Scientist: The target is a Duganella protein with a surface-adhesin protein E-like domain.

Target sequence: MKIPFIFAGLLLVSVNAAADWTKLTTHPGQVEYVDFSTVRTDGALKQIWQLQDFETEKCIGAACYRSIKSLHQYDCKHETSRIKYVVFYAEAMGQGRDLKTLNERELGSDGEFAPVVPGTQGYYEFQGICGTEQKKK

Starting binder: MESVVDDFERVADELKENRLGPTGETVSAVRFLAQLHLKRLEAANAEGDSPELREEIERFRAILRRLEQ

Structure prediction before any mutation:
Amino acid sequence: MKIPFIFAGLLLVSVNAAADWTKLTTHPGQVEYVDFSTVRTDGALKQIWQLQDFETEKCIGAACYRSIKSLHQYDCKHETSRIKYVVFYAEAMGQGRDLKTLNERELGSDGEFAPVVPGTQGYYEFQGICGTEQKKK
Amino acid sequence: MESVVDDFERVADELKENRLGPTGETVSAVRFLAQLHLKRLEAANAEGDSPELREEIERFRAILRRLEQ
Repeated sequence: MKIPFIFAGLLLVSVNAAADWTKLTTHPGQVEYVDFSTVRTDGALKQIWQLQDFETEKCIGAACYRSIKSLHQYDCKHETSRIKYVVFYAEAMGQGRDLKTLNERELGSDGEFAPVVPGTQGYYEFQGICGTEQKKK
Repeated sequence: MESVVDDFERVADELKENRLGPTGETVSAVRFLAQLHLKRLEAANAEGDSPELREEIERFRAILRRLEQ
């Protein structure tokens, strides 16, 4: 007499922790997000990840992307900011294969530290991220 | 429609529940960006008062009060 031994296959679903994207601005054809959980200090700089999510694919040659993540850095002492990285993704909301990464040397003026202009969204981000340093009289 | 204020309410809840790593920088970033949106909504409502704008304004004001506690 055989007792059938049925292996119930253990289905391991890898669930990566999703980024916590917070909507900032809606434009025709794209939405901008920020991930507040990514606020970090890197030496003298503070930084945060942002995301642009496009309604339609955009293509550079044969590589087509639906979203871009960018790492924004703030120099709280000099009141300047730059983009350190831009990462292109095949799918919406920073999902799928990362197609290309550009660093600050590849981003032209966006990769160079420049003054944060008062009254802009970048200025509010700067004030928020650098706010603890601005509490000093 | 999906809204910026819905997301900021969720973030404020997550800060209260300590799910976002409630550093001073994180709380301050949320507060100042919420202030930006409140300022934009107040300007829009001054140009054309509406119940929808007043509701959104009050929701952002409530968020800011929570973040100042």

All structures and binding outcomes here are computer predictions, not measurements.

What happens with S to P at position 28, V to L at 30 and L to M at 33, all in the binder's second helix?

Colleague: That mutant is far less likely to bind, by the model, and has no reliable placement. Originally, S28 hydrogen-bonds to the backbone of target G128, while V30 and L33 rest against target F36. Proline lacks the hydroxyl and may distort the helix, though the substitutions can't be judged separately. The starting design remains the reference.

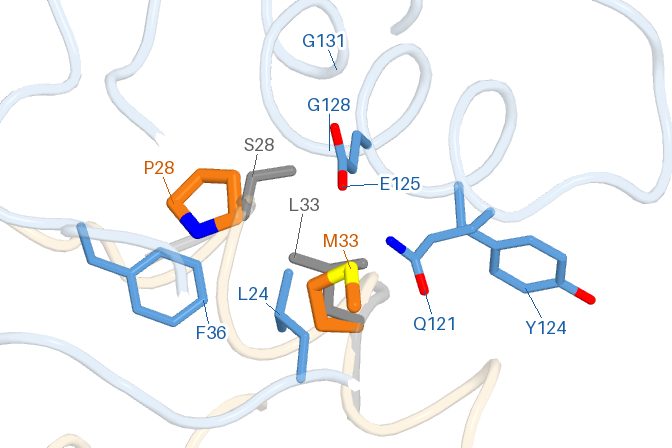
L to M at 33 and S to P at 28, overlaid on the earlier pose near target F36 and G128, with old side chains gray, new ones orange and target residues blue. Here and below, any dashes link polar atoms that lie close in one sampled model; the description keeps to bonds found in a majority of the models.

Scientist: And V to I at position 4, in the first helix?

Colleague: It is predicted to improve binding. V4 touches target K23, and isoleucine also reaches L24 on the same strand. The extra carbon probably extends the nonpolar packing. This mutant becomes the reference.

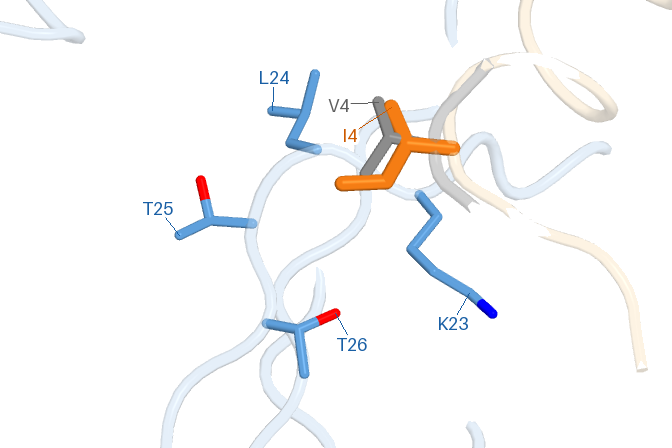
V to I at 4, beside target K23, L24 and T25.

Scientist: What about K to R at position 39, in the second helix?

Colleague: The model makes that less likely to bind. K39 hydrogen-bonds to target Y124, which arginine only grazes, and binder R10 loses its salt bridge to target D20. Keeping the charge apparently doesn't preserve the geometry. Lysine stays.

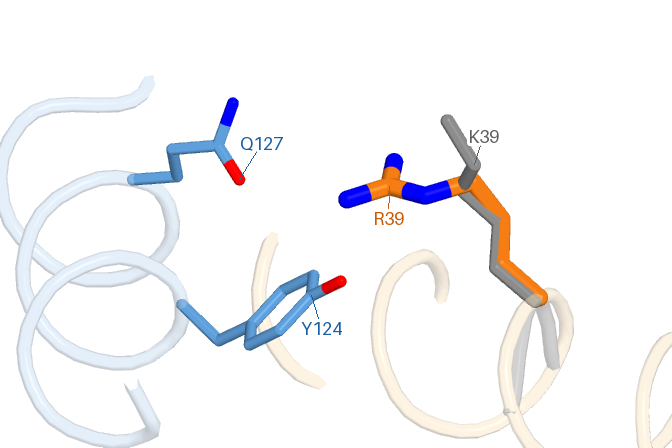
K to R at 39 near target Y124 and Q127, with the old binder overlaid on the new pose.

Scientist: Suppose we change L to V at position 20, in the loop after the first helix?

Colleague: Binding is predicted to be greatly impaired. L20 lies against target S37, while the shorter valine makes no lasting contact. That small loss hardly explains so large an effect, and the reference keeps leucine.

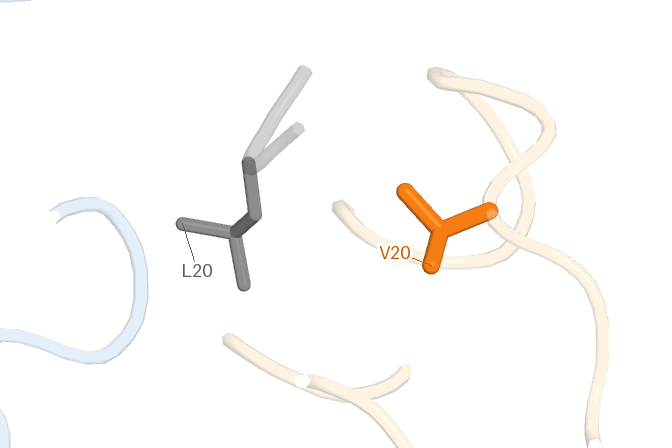
L to V at 20, with the old binder overlaid on the new pose and no target residue near enough to draw.

Scientist: How about D to A at position 7, V to A at 11, T to I at 26 and L to F at 33?

Colleague: Together they are predicted to improve binding, and they carry forward. F33 keeps leucine's contacts with target F36, Y124 and E125 and adds L24, G128 and I129, so the ring seems to fill a largely nonpolar patch between strand and helices. I26 adds target S37 to threonine's contact with F36.

A7 sits against target T22 and K23 without aspartate's hydrogen bond, and A11 gives up most of valine's packing. Binder L20 also leaves target S37, and binder E25 loses its salt bridge to target K46. The added packing may outweigh these losses, but no substitution is isolated.

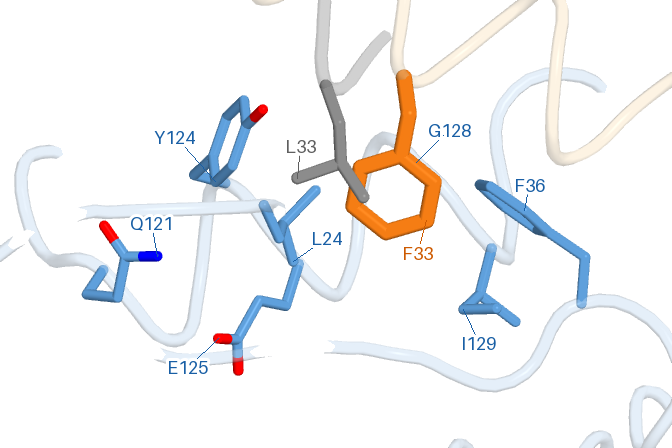
L to F at 33, among target L24, F36, Y124, E125, G128 and I129.

Scientist: What comes of F to N at position 32, L to V at 36 and P to A at 51?

Colleague: This one is more likely to bind, by the model, and becomes the reference. F32 lies over target G128, G131 and T132. Asparagine loses T132 but hydrogen-bonds to the backbone of G128, plausibly a good match for an exposed glycine. V36 keeps leucine's packing on target Y124 and Q127, and position 51, in the third helix, makes no lasting contact either way. Binder A11 and I26 also gain target F36 and V39, respectively, so the credit is uncertain.

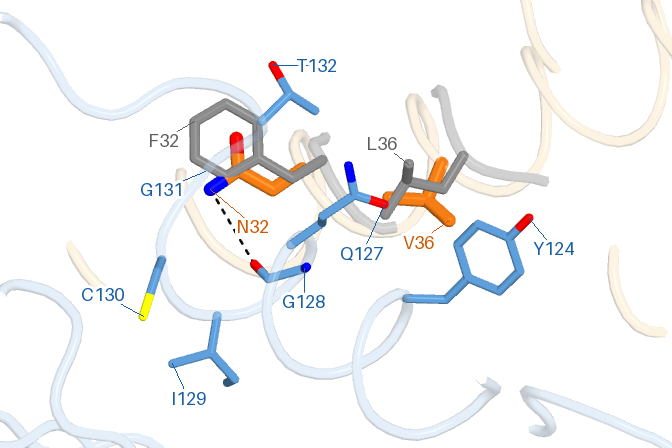
F to N at 32 and L to V at 36, along target Y124 to T132.

Scientist: And E to Q at position 2, F to S at 33 and R to N at 40?

Colleague: They are predicted to impair binding severely, so the reference stands. The model can't place this mutant with confidence. In the reference, E2 bonds to target K23 through its own backbone, which glutamine could also do, and R40 only brushes target Q121 and Y124. Trading the well-packed F33 ring for a small polar group is the likeliest cause.

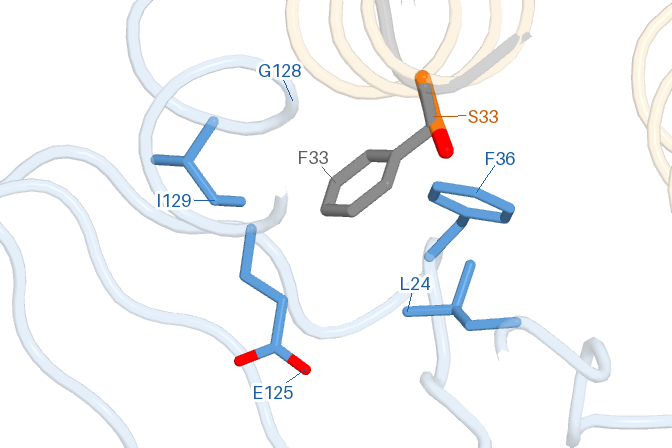
F to S at 33, overlaid on the earlier pose near target L24, F36 and I129.

Scientist: What of S to N at position 28, F to P at 33, H to Q at 37 and R to Q at 40?

Colleague: By the model, that combination is much less likely to bind, has no dependable pose and is set aside. S28 by now has no stable contact, R40 has little, and H37 hydrogen-bonds to the backbone of target L24. Proline at 33 both removes the ring and could kink the helix, which may obscure whatever the others do.

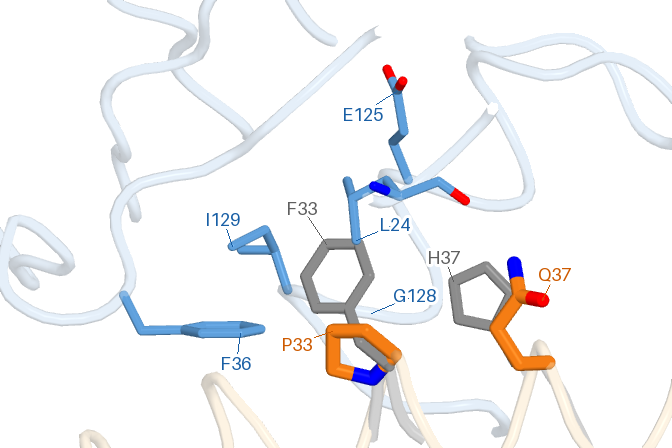
F to P at 33 and H to Q at 37, overlaid on the earlier pose near target L24 and F36.

Scientist: Then F to L at position 8, E to Y at 25 and I to V at 26?

Colleague: These are predicted to impair binding sharply, and the reference is unchanged. No trustworthy pose emerges. F8 normally covers target T22, L24 and F36, E25 hydrogen-bonds to target T41, and I26 meets target F36, S37 and V39. Shrinking two nonpolar side chains may leave gaps, and tyrosine may not reproduce glutamate's bond.

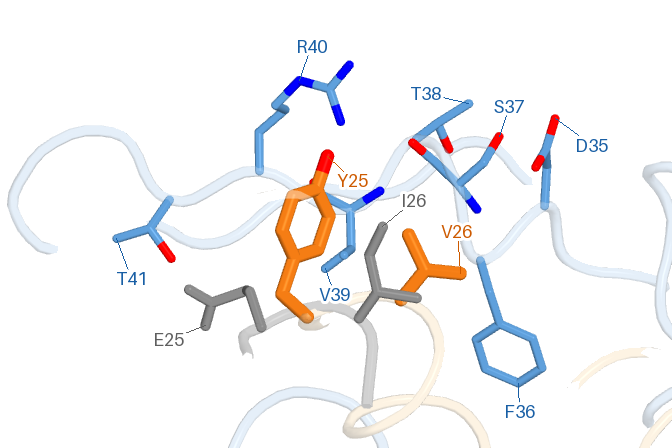
E to Y at 25 and I to V at 26, overlaid on the earlier pose near target F36, V39 and T41.

Scientist: How do E to Y at position 14, N to G at 18 and H to Q at 37 fare?

Colleague: The mutant is more likely to bind, by the model, and is the new reference. In the first helix, E14 only skims target A19, whereas Y14 packs against target D20, perhaps helped by removing a negative charge near that aspartate. Loop position 18 has no stable contact before or after. Q37 preserves histidine's bond to the backbone of target L24, and binder R40 gains a hydrogen bond to target Q121. Which change matters most is unresolved.

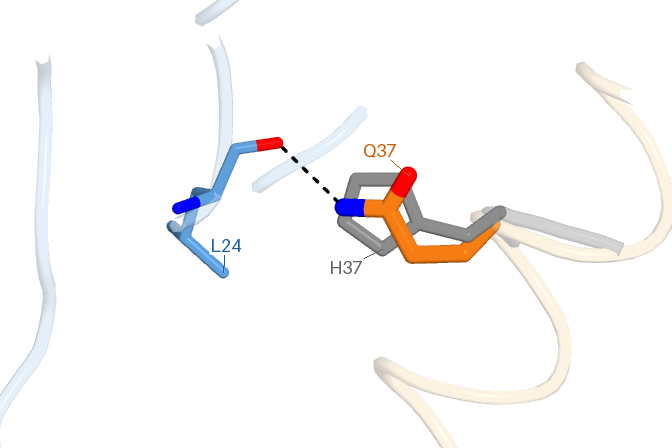
H to Q at 37, beside target L24.

Scientist: What about Y to R at position 14, I to A at 26, N to D at 32 and R to Y at 40?

Colleague: That set is predicted to impair binding and isn't kept. R14 adds a salt bridge to target D20, but A26 loses target S37 and V39 and scarcely reaches F36. D32 loses the bond to target G128, as expected if asparagine donates to a backbone carbonyl, which a carboxylate can't do. Y40 hydrogen-bonds to target Q127 instead of Q121. The new polar contacts apparently don't make up for the losses.

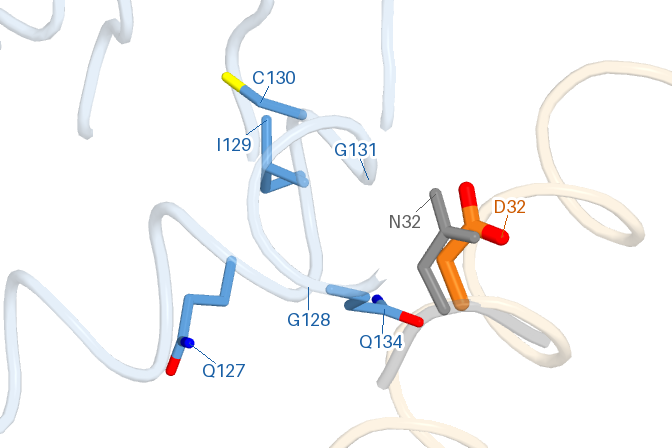
N to D at 32, near target G128 and G131.

Scientist: And K to R at position 39 on this reference?

Colleague: Predicted binding is essentially unchanged, so lysine stays. Either side chain merely grazes target T132. Lysine no longer has a bond to target Y124 to lose, which may be why the same substitution now costs so little.

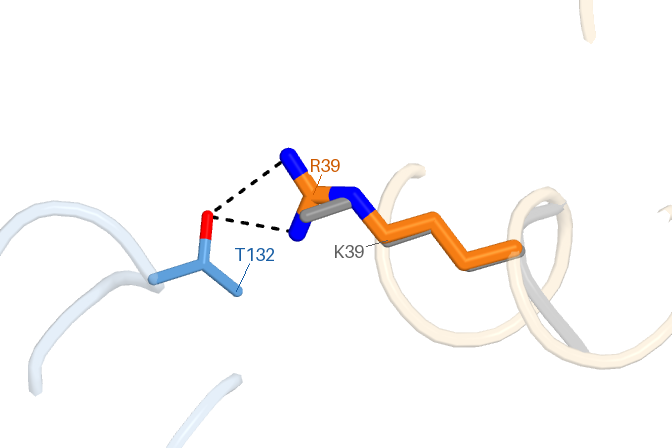
K to R at 39, beside target T132.

Scientist: What happens with F to L at position 8, E to Q at 25 and R to P at 40?

Colleague: The model finds this far less likely to bind and can't settle on a pose, so the reference holds. Leucine again replaces the F8 ring, glutamine alters a side chain bonded to target T41, and proline removes the arginine that meets target Q121 and Y124 while probably straining the helix. Both mutants with L8 fare badly, but neither isolates it.

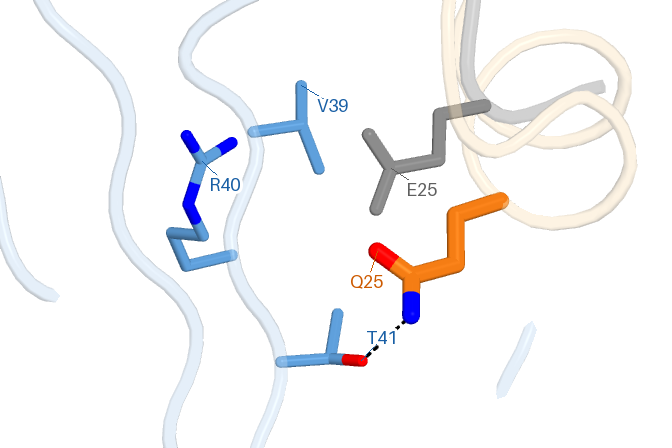
E to Q at 25, near target V39, R40 and T41.

Scientist: How about L to M at position 20, I to T at 26 and F to A at 33?

Colleague: They are predicted to impair binding greatly and are dropped. The binder shifts, with M20 meeting target F36 and S37 where leucine meets D20. T26 and A33 retain only target F36, and binder R40 loses its bond to target Q121. Smaller side chains probably leave the nonpolar patch underfilled.

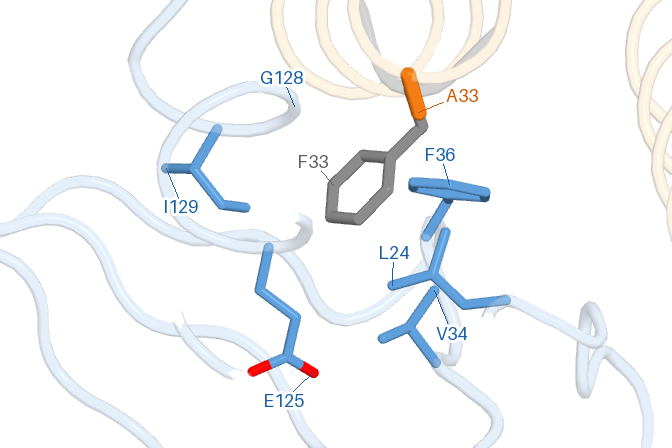
F to A at 33, near target L24, F36 and I129.

Scientist: And R to M at position 40 alone?

Colleague: That is much less likely to bind, by the model, so arginine stays. Methionine still lies against target Y124 but loses the hydrogen bond to target Q121. With nothing else substituted, this suggests that arginine's charged, hydrogen-bonding tip matters beyond simple packing.

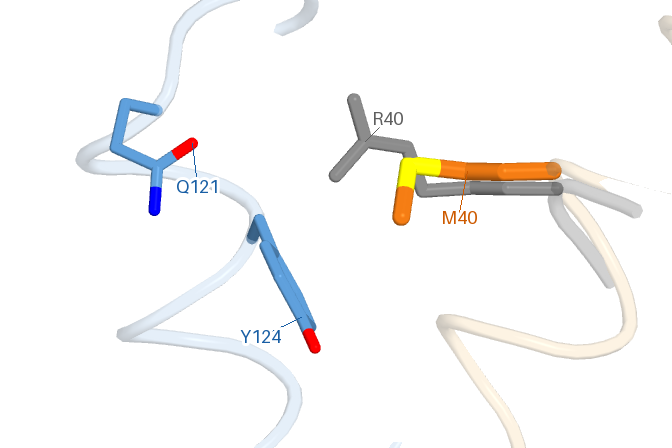
R to M at 40, beside target Q121 and Y124.

Scientist: What about I to V at position 4, A to S at 7, F to L at 33 and V to A at 36?

Colleague: Binding is predicted to be impaired, and the reference stays. S7 gains a bond to the backbone of target K23, but V4 loses target T25, L33 keeps only target F36 and G128, and A36 hardly reaches target Y124. Binder R40 also loses target Q121. One new hydrogen bond seems insufficient to offset these losses.

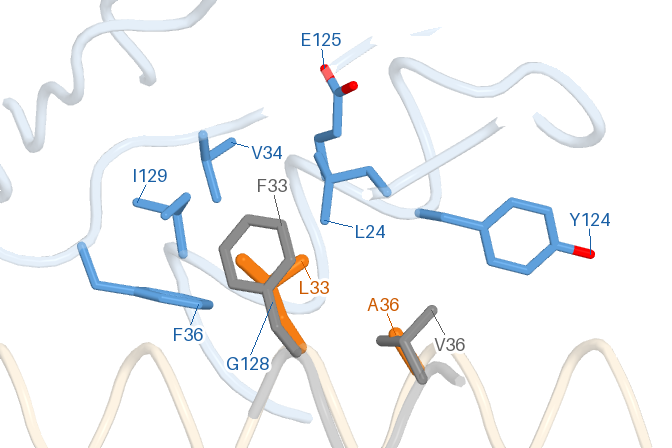
F to L at 33 and V to A at 36, near target F36, Y124 and G128.

Scientist: Which design is best overall?

Colleague: The reference that introduces Y14, G18 and Q37. By the model, it is far more likely to bind than the start, and its interface is confidently predicted.

Its sequence is: MESIVDAFERAADYLKEGRLGPTGEIVSAVRNFAQVQLKRLEAANAEGDSAELREEIERFRAILRRLEQ

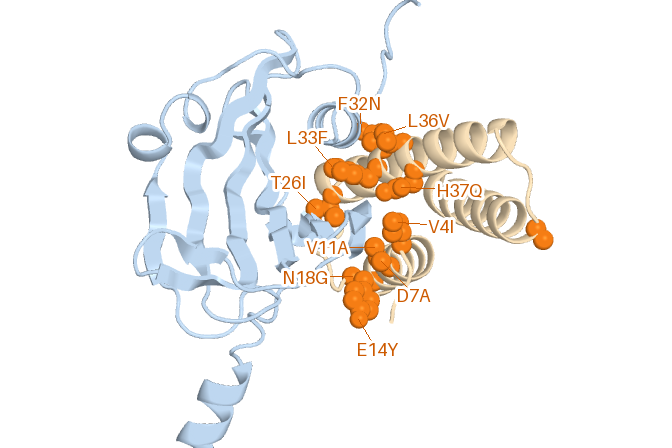
The final complex, with the target pale blue, the binder pale orange and side chains that differ from the start as orange spheres.

Scientist: So what does this target want from a binder?

Colleague: The predictions favor nonpolar packing around target L24 and F36, with aromatic rings at binder positions 8 and 33 and isoleucine at 4 and 26. Around that core they favor hydrogen bonds from binder E25 to target T41, N32 to the G128 backbone, Q37 to the L24 backbone and R40 to Q121, with binder Y14 against target D20 and V36 against Y124.

Single substitutions support I4, L20 and R40, while the other preferences are inferred from combinations. The predictions argue against shrinking the core side chains, placing proline in the second helix, putting valine at 20 or replacing R40 with a nonpolar residue.